# Nanobody variants against a bacterial plasmid maintenance system killer protein

Target sequence: MTEECVVRFEFKKKKIEALYTEEKNAHKYPDVVVDNFFDIMSVIDAAENEQELYPLKGLRFEKLSGRRGKEGQSSLRLNNQWRLIVVIKKDAQGKYILIIDIEDYH

Starting nanobody (numbered sequentially, like the target): QLQLVESGGGLVQAGGSMRLSCAASRNVINLIFGWHRQAPGKQRELVAKIYGTRTKYADSVKGRFTISRDNTKNTVYLQMNSLKVEDTAVYYCAAFDFRTGEAYWGQGTQVTVSS

Here is the predicted structure of the unmutated complex.
């Protein structure tokens, strides 16, 4: 196995991980939100590092306000109402993206 | 800018096959491509989309339609098999560019399935 040239990502919640890996729990979200979640995950999966995501205007990668932003949380746009919440984390292998949750931002 | 030109539409008998093509005016490797259709009196609906190696299909076409692309020709295809009268629609090629947040649409191509 060769060294990784792509950004790592992990899931904080098993519900969201199962949505990605097994397409379980899709009924808990509107169909368009699930479709857009997979589109965004494909963009993340293809990136070499997290810095490639910031200039992608279509993602609307934005730091959250207040305490959540101070804790490092950011959102990516799923549609006008829904967001994918992420944090950039660091461990012994370097930076990775922690997928927190899909949230309704009505 | 990006131009999308559909081709391959026309008249076909039910049970038949047809392939649509969508030629893009430039390299499209970082784009999401989709085929949409609009039947008379109905709203435009997604038929299929492709990004990287991932594909997605509307339930009504699963197992009958296949989306693919040839990056060397900057072209996306929709292979339509086992066509039904309800597949009659104008088919549009569309692309979304995550770099700019912009969507692009072709002019559409008519597909008519006769019984």
């Amino acid at each position: 196995m060769t060294e990784e040239c792509v950004v790592r990502f992990e899931f904080k919640k098993k519900k969201i991980e199962a949505l990605y890996t097994e397409e379980k729990n899709a009924h808990k979200y509107p169909d368009v939100v699930v479709d857009n979640f997979f589109d965004i995950m494909s963009v993340i999966d293809a990136a070499e590092n997290e810095q490639e995501l910031y200039p992608l205007k279509g993602l609307r990668f934005e730091k959250l306000s207040g305490r959540r932003g101070k804790e490092g949380q950011s959102s990516l746009r799923l549609n006008n109402q829904w967001r994918l919440i992420v944090v950039i984390k660091k461990d012994a292998q370097g930076k990775y993206i922690l997928i927190i949750d899909i949230e309704d931002y009505h | 800018q990006l131009q999308l030109v559909e081709s391959g539409g026309g008249l076909v008998q039910a049970g038949g096959s047809m392939r649509l093509s969508c030629a893009a005016s430039r390299n499209v490797i970082n784009l999401i491509f989709g085929w949409h259709r609009q039947a008379p009196g109905k709203q435009r609906e997604l038929v299929a989309k492709i990004y990287g190696t991932r594909t997605k299909y509307a339930d009504s076409v699963k197992g009958r339609f296949t989306i693919s692309r040839d990056n060397t020709k900057n072209t996306v295809y929709l292979q339509m098999n086992s066509l039904k009268v309800e597949d009659t629609a104008v088919y549009y090629c569309a692309a979304f560019d995550f770099r700019t947040g912009e969507a692009y649409w072709g002019q559409g191509t008519q597909v008519t399935v006769s019984s």

Every structure and binding outcome here was predicted by computation, not measured.

## 1. Lys49Tyr and Phe98Leu

The starting nanobody was the first template, meaning the best design so far. Its Lys49 (CDR2) formed a salt bridge with target Asp39. Its Phe98 (CDR3) lay against target Asp39, Val43, Gly58 and Leu59, making backbone hydrogen bonds with Lys57 and Gly58.

These swaps in the binder were expected to lower affinity for the target. No reliable pose emerged, but losing a charge and a large ring together may have loosened the interface.

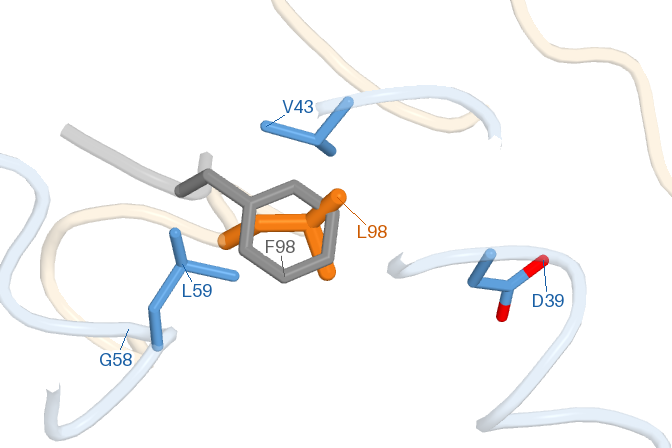
Phe98Leu overlaid on the template pose, with the old side chain gray, the new one orange, and target Asp39, Val43, Gly58 and Leu59 blue. In every panel, a dashed line is a polar contact in that particular model; only those that persist from model to model count as bonds in the text.

## 2. Ile32Thr and Arg54Leu

Binder Ile32 (CDR1) rested on target Asp39, and binder Arg54 (CDR2) on target Phe38. The variant was predicted to engage the target less strongly than the template did. Its placement was uncertain, though the smaller side chains may have covered this target helix less well.

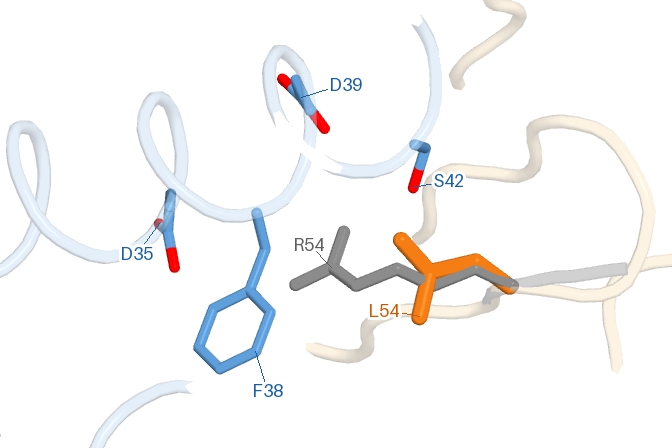
Arg54Leu overlaid on the template pose near target Asp35, Phe38, Asp39 and Ser42.

## 3. Phe98Arg

Binder Phe98 covered a patch that included the target's hydrophobic Val43 and Leu59. Computationally, the binder carrying Phe98Arg bound unfavorably compared with the template. It could not be placed reliably. Burying a charge there was probably costly, even with target Asp39 nearby.

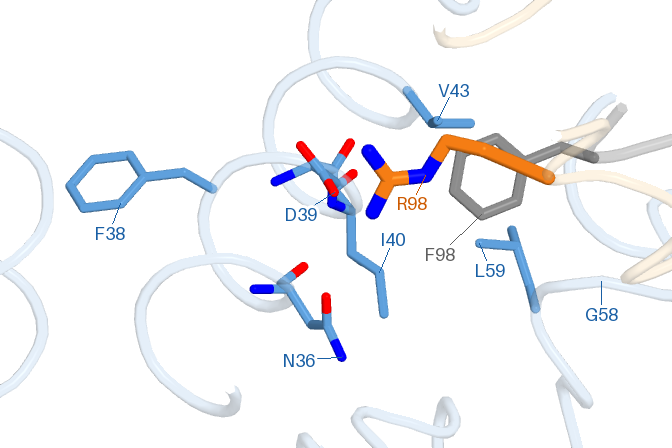
Phe98Arg overlaid on the template pose among target Asp39, Ile40, Val43 and Leu59.

## 4. Lys49Tyr and Phe98Val

Binder Lys49 and Phe98 both met target Asp39, one through charge and the other through packing. The swaps yielded a binder predicted to grip the target less firmly than the template. No dependable pose resulted, and as in variant 1, the effects of the lost charge and the lost ring could not be separated.

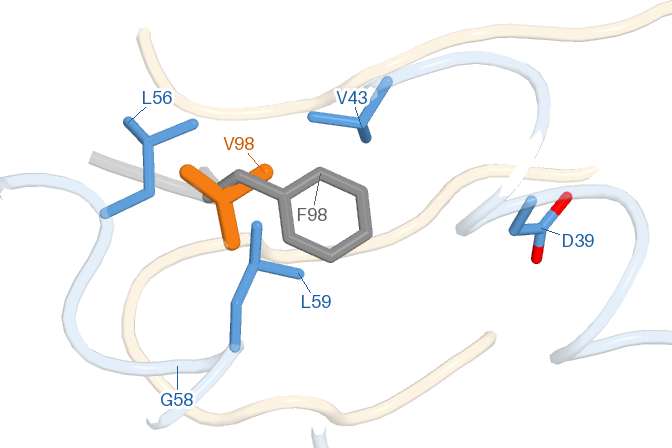
Phe98Val with target Asp39, Val43, Leu56, Gly58 and Leu59.

## 5. Thr100Asn and Gly101Gln

In the binder's CDR3, Thr100 grazed target Lys57 and Gly101 grazed target Gly58. The variant's predicted affinity appeared lower than the template's. Its binding geometry was unresolved, so contacts could not explain the drop.

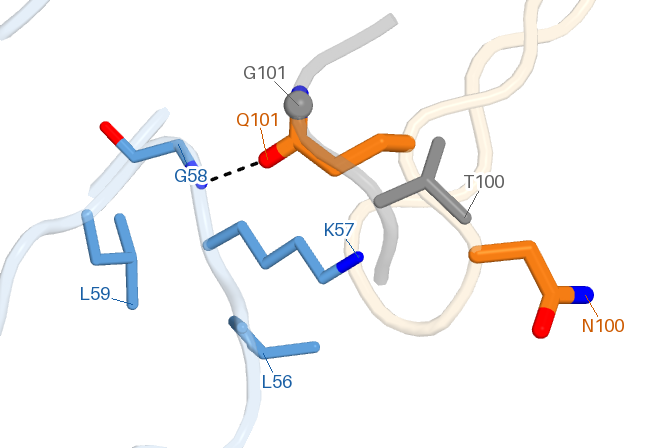
Gly101Gln and Thr100Asn beside target Leu56, Lys57, Gly58 and Leu59.

## 6. Phe96Tyr and Gly101Asp

Binder Phe96 and Gly101, both in CDR3, only brushed target Gly58. The swaps were expected to raise affinity greatly, and this variant became the template.

Tyr96 remained marginal, whereas Asp101 settled against target Lys57 and Gly58 and formed a salt bridge with target Arg60. Binder Tyr51 also gained contact with target Asp39. An acid plausibly suited this basic stretch, although the variant did not isolate either swap.

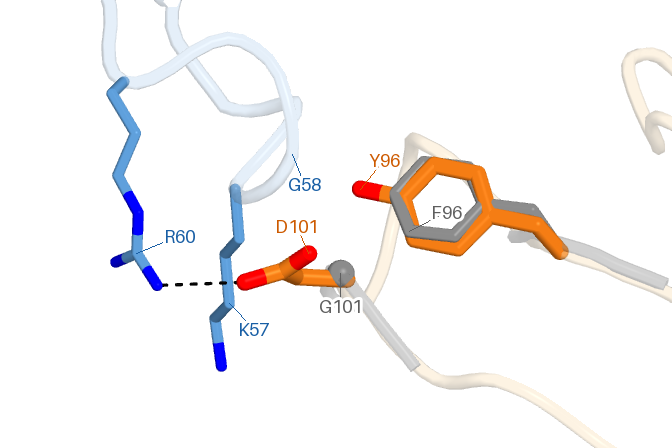
Gly101Asp and Phe96Tyr with target Lys57, Gly58 and Arg60.

## 7. Arg99Asn and Thr100Ile

Binder Arg99 (CDR3) leaned on target Leu56 and shared a backbone hydrogen bond with target Lys57, which binder Thr100 grazed. In the model, the variant engaged the target less strongly than the template did.

Both new residues kept those contacts, but binder Tyr51 lost target Asp39, and binder Phe98 lost a contact it had with target Ile40 in this template. The binder may have shifted subtly.

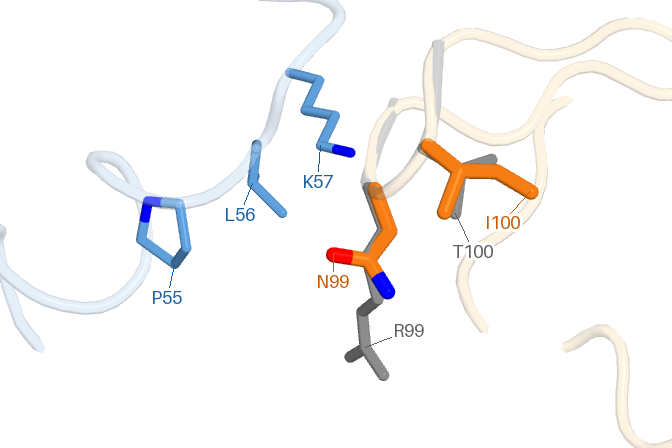
Arg99Asn and Thr100Ile beside target Pro55, Leu56 and Lys57.

## 8. Phe98Ile

Binder Phe98 touched target Asp39, Ile40, Val43, Gly58 and Leu59. Computationally, the binder carrying Phe98Ile bound very unfavorably compared with the template.

Ile98 held on to target Gly58 and Leu59 but lost Asp39, Ile40, Val43 and the backbone bond to Lys57. Hydrophobicity alone seemed insufficient, as the shorter, branched side chain apparently lacked the ring's reach.

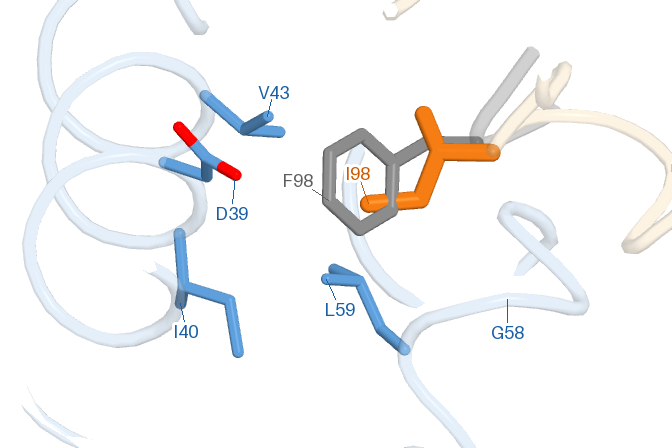
Phe98Ile with target Asp39, Ile40, Val43, Gly58 and Leu59.

## 9. Lys56Arg and Tyr96Phe

Binder Lys56 (CDR2) rested against target Asp35, and binder Tyr96 skimmed target Gly58. The swaps yielded a binder predicted to grip more firmly than the template, and both were carried forward.

Arg56 formed salt bridges with target Asp35 and Asp39, hydrogen-bonded to the Asp35 backbone and lay against Phe38. Binder Phe96 made no lasting contact. Binder Arg54 moved from target Phe38 to Ser42 and the Asp45 backbone, while binder Tyr51 left target Asp39. Arginine's broad guanidinium group may have helped by spanning neighboring acids, though the swap at 96 could also have contributed.

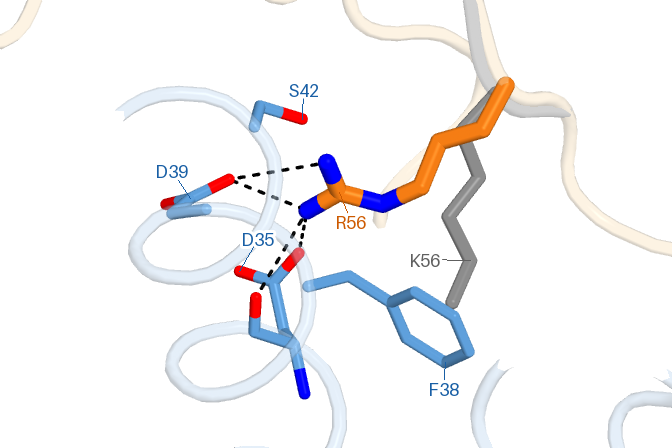
Lys56Arg, with the old binder overlaid on the new pose, near target Asp35, Phe38 and Asp39.

## 10. Tyr51Glu

Binder Tyr51 (CDR2) lay across target Ser42, Val43 and Ala46. The variant's computed affinity appeared far lower than the template's, and no trustworthy pose was found. Glutamate probably covered this uncharged patch poorly and may have been repelled by nearby target aspartates.

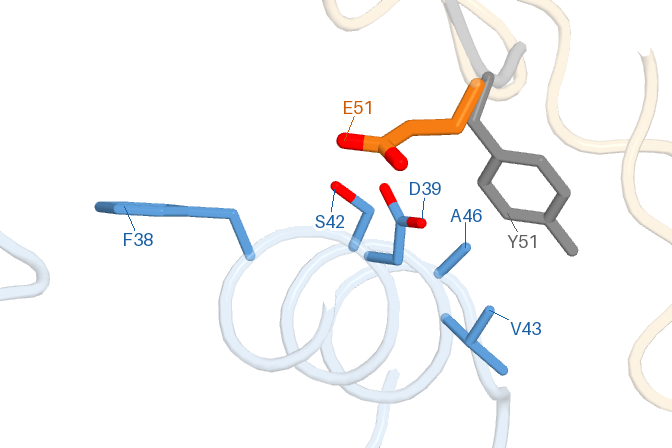
Tyr51Glu overlaid on the template pose near target Asp39, Ser42, Val43 and Ala46.

## 11. Arg56Lys and Arg99Asp

Binder Arg56 bridged target Asp35 and Asp39, while binder Arg99 held target Leu56 and the Lys57 backbone. The swaps were expected to lower affinity sharply.

Lys56 still touched target Phe38 but paired with Glu23 instead of the aspartates, and Asp99 lost the backbone bond, keeping only faint contacts. Binder Lys49 lost a salt bridge to target Asp35, and binder Arg54 left target Asp45 and Ala46 for Tyr20. Disturbing CDR2 and CDR3 together likely explained the size of the loss.

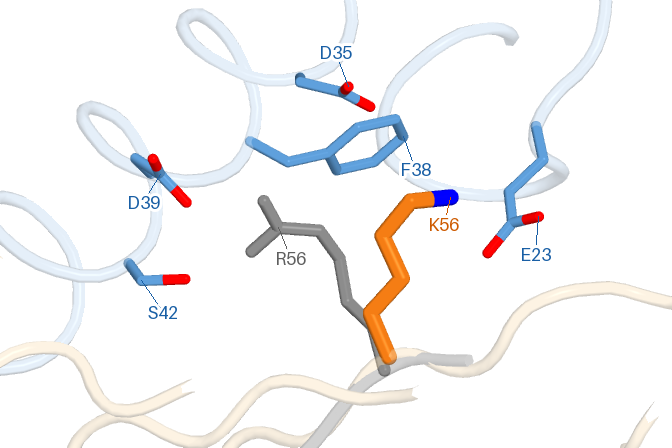
Arg56Lys with target Glu23, Asp35, Phe38 and Asp39.

## 12. Arg99Tyr and Thr100Val

Binder Arg99 sat against target Leu56, and binder Thr100 lightly touched target Lys57. The variant was predicted to engage the target less strongly than the template did. Tyr99 kept arginine's contacts and added target Pro55, while Val100 remained peripheral, so the contacts did not account for the decline.

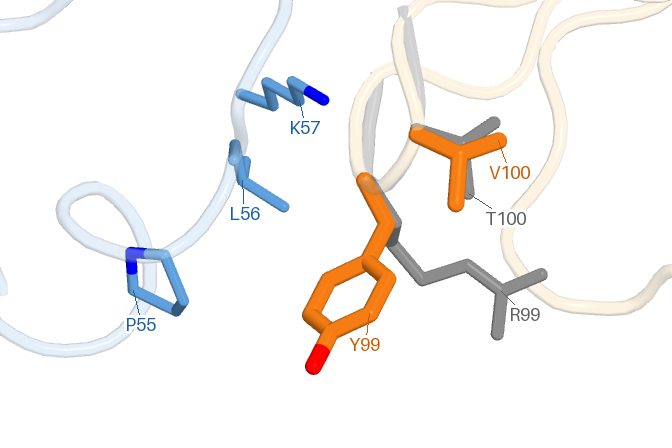
Arg99Tyr and Thr100Val beside target Pro55, Leu56 and Lys57.

## 13. Phe98Tyr

Binder Phe98 reached from target Gly58 and Leu59 across to Asp39, Ile40 and Val43. Computationally, the binder carrying Phe98Tyr bound comparably to the template, which was retained. Tyr98 preserved every contact and added target Leu56, suggesting that the aromatic ring mattered and the hydroxyl was merely tolerated.

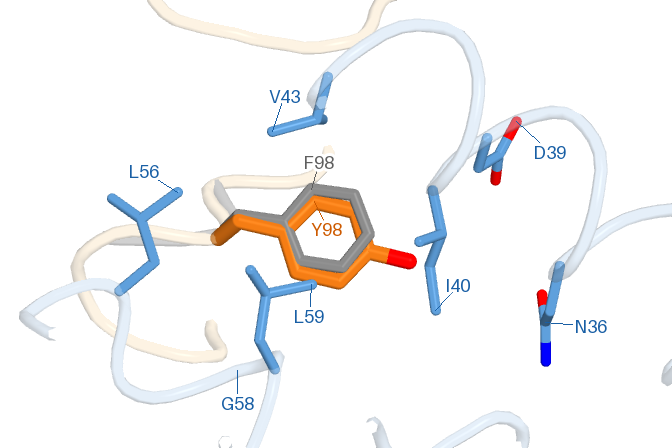
Phe98Tyr among target Asp39, Ile40, Val43, Leu56, Gly58 and Leu59.

## 14. Asp101Gln

Binder Asp101 lay against target Lys57 and Gly58 and paired with Arg60. Asp101Gln yielded a binder predicted to grip far less firmly than the template.

Gln101 kept the packing but lost the salt bridge, and binder Arg99 lost its backbone bond to target Lys57. This single swap suggested that aspartate's charge helped anchor CDR3.

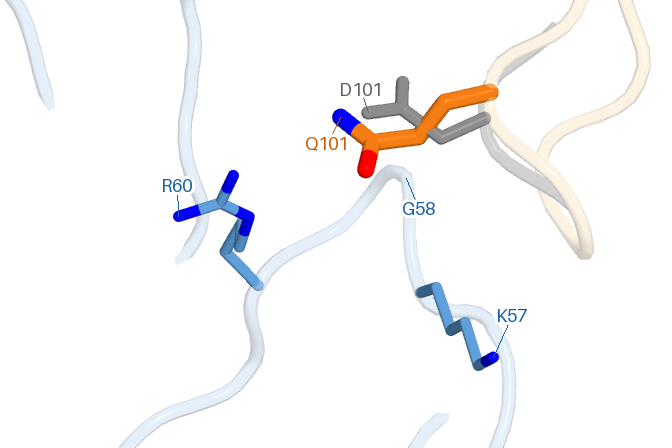
Asp101Gln with target Lys57, Gly58 and Arg60.

## 15. Phe33Ile

Binder Phe33 (CDR1) had no consistent contact with the target. The variant's predicted affinity appeared higher than the template's, and the swap was kept. Ile33 had no stable contact either, leaving the gain unexplained, although altered packing within the nanobody was one possibility.

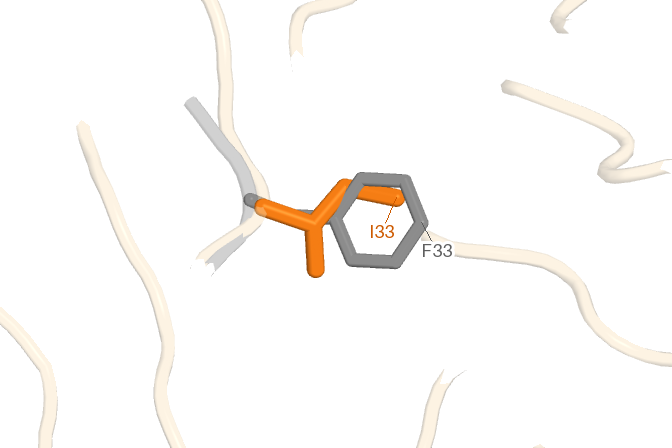
Phe33Ile, with no target residue near enough to draw.

## 16. Lys49Phe and Arg99Tyr

Binder Lys49 formed salt bridges with target Asp35 and Asp39, and binder Arg99 met target Leu56 and Lys57. The swaps were expected to lower affinity greatly. No credible pose was obtained. Removing a positive charge from the acidic patch was a plausible cause, but neither swap was tested alone.

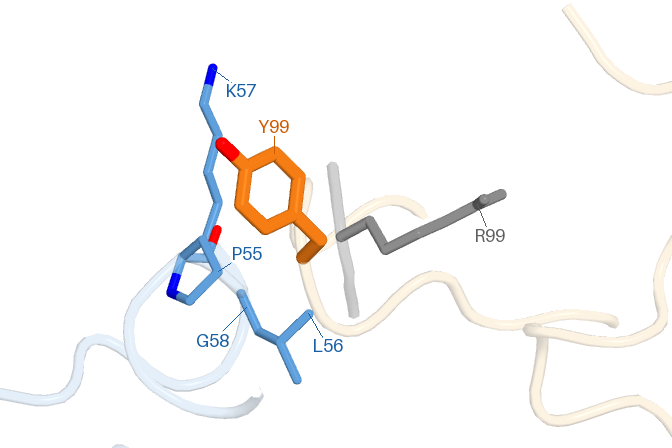
Arg99Tyr overlaid on the template pose near target Pro55, Leu56, Lys57 and Gly58.

## 17. Thr100Val

Binder Thr100 made only glancing contact with target Lys57. In the model, the variant engaged the target about as strongly as the template did, and the swap was not kept. Val100 was equally peripheral, so threonine's hydroxyl seemed dispensable. This pointed to Arg99Tyr as the likelier liability in variant 12, albeit on a different template.

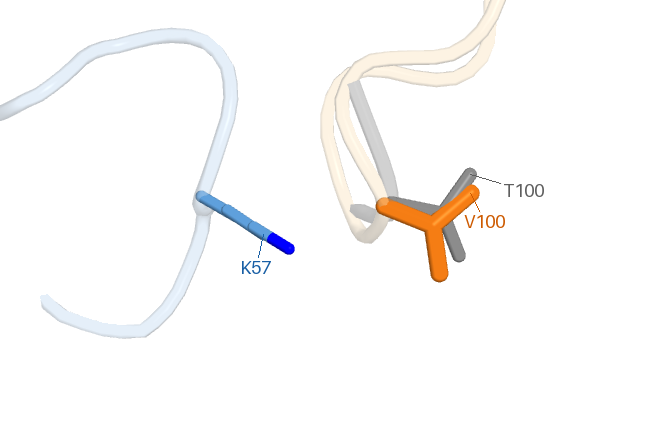
Thr100Val beside target Lys57.

## The best design and what the predictions favored

Variant 15 ranked best, with predicted binding far stronger than that of the starting nanobody. It carried Phe33Ile, Lys56Arg and Gly101Asp, position 96 having returned to phenylalanine.

Final sequence: QLQLVESGGGLVQAGGSMRLSCAASRNVINLIIGWHRQAPGKQRELVAKIYGTRTRYADSVKGRFTISRDNTKNTVYLQMNSLKVEDTAVYYCAAFDFRTDEAYWGQGTQVTVSS

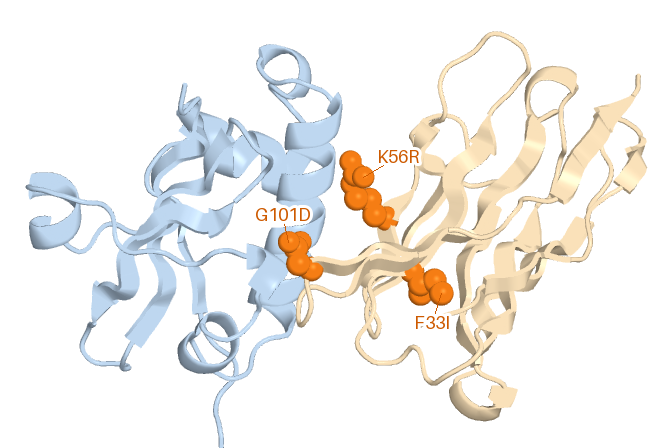
The final complex, with the target pale blue, the binder pale orange and side chains that differ from the start as orange spheres.

The predictions favored aromatic packing flanked by complementary charges. Binder position 98 did best with phenylalanine or tyrosine spanning target Ile40, Val43 and Leu59, and position 51 with tyrosine over target Ser42, Val43 and Ala46. Binder Lys49 and Arg56 suited the target's acidic Asp35 and Asp39 region, binder Arg54 ended up paired with target Asp45, and binder Asp101 matched target Arg60. Backbone bonds tied binder residues 98 and 99 to the target's Lys57–Gly58 segment. Arginine was favored at binder position 99 and isoleucine at 33, while 100 accepted threonine or valine.

The predictions argued against aliphatic or charged replacements at binder position 98, an acid at 51 and a neutral residue at 101. Aromatic residues at 49 also fared poorly, though they were tried only in paired swaps.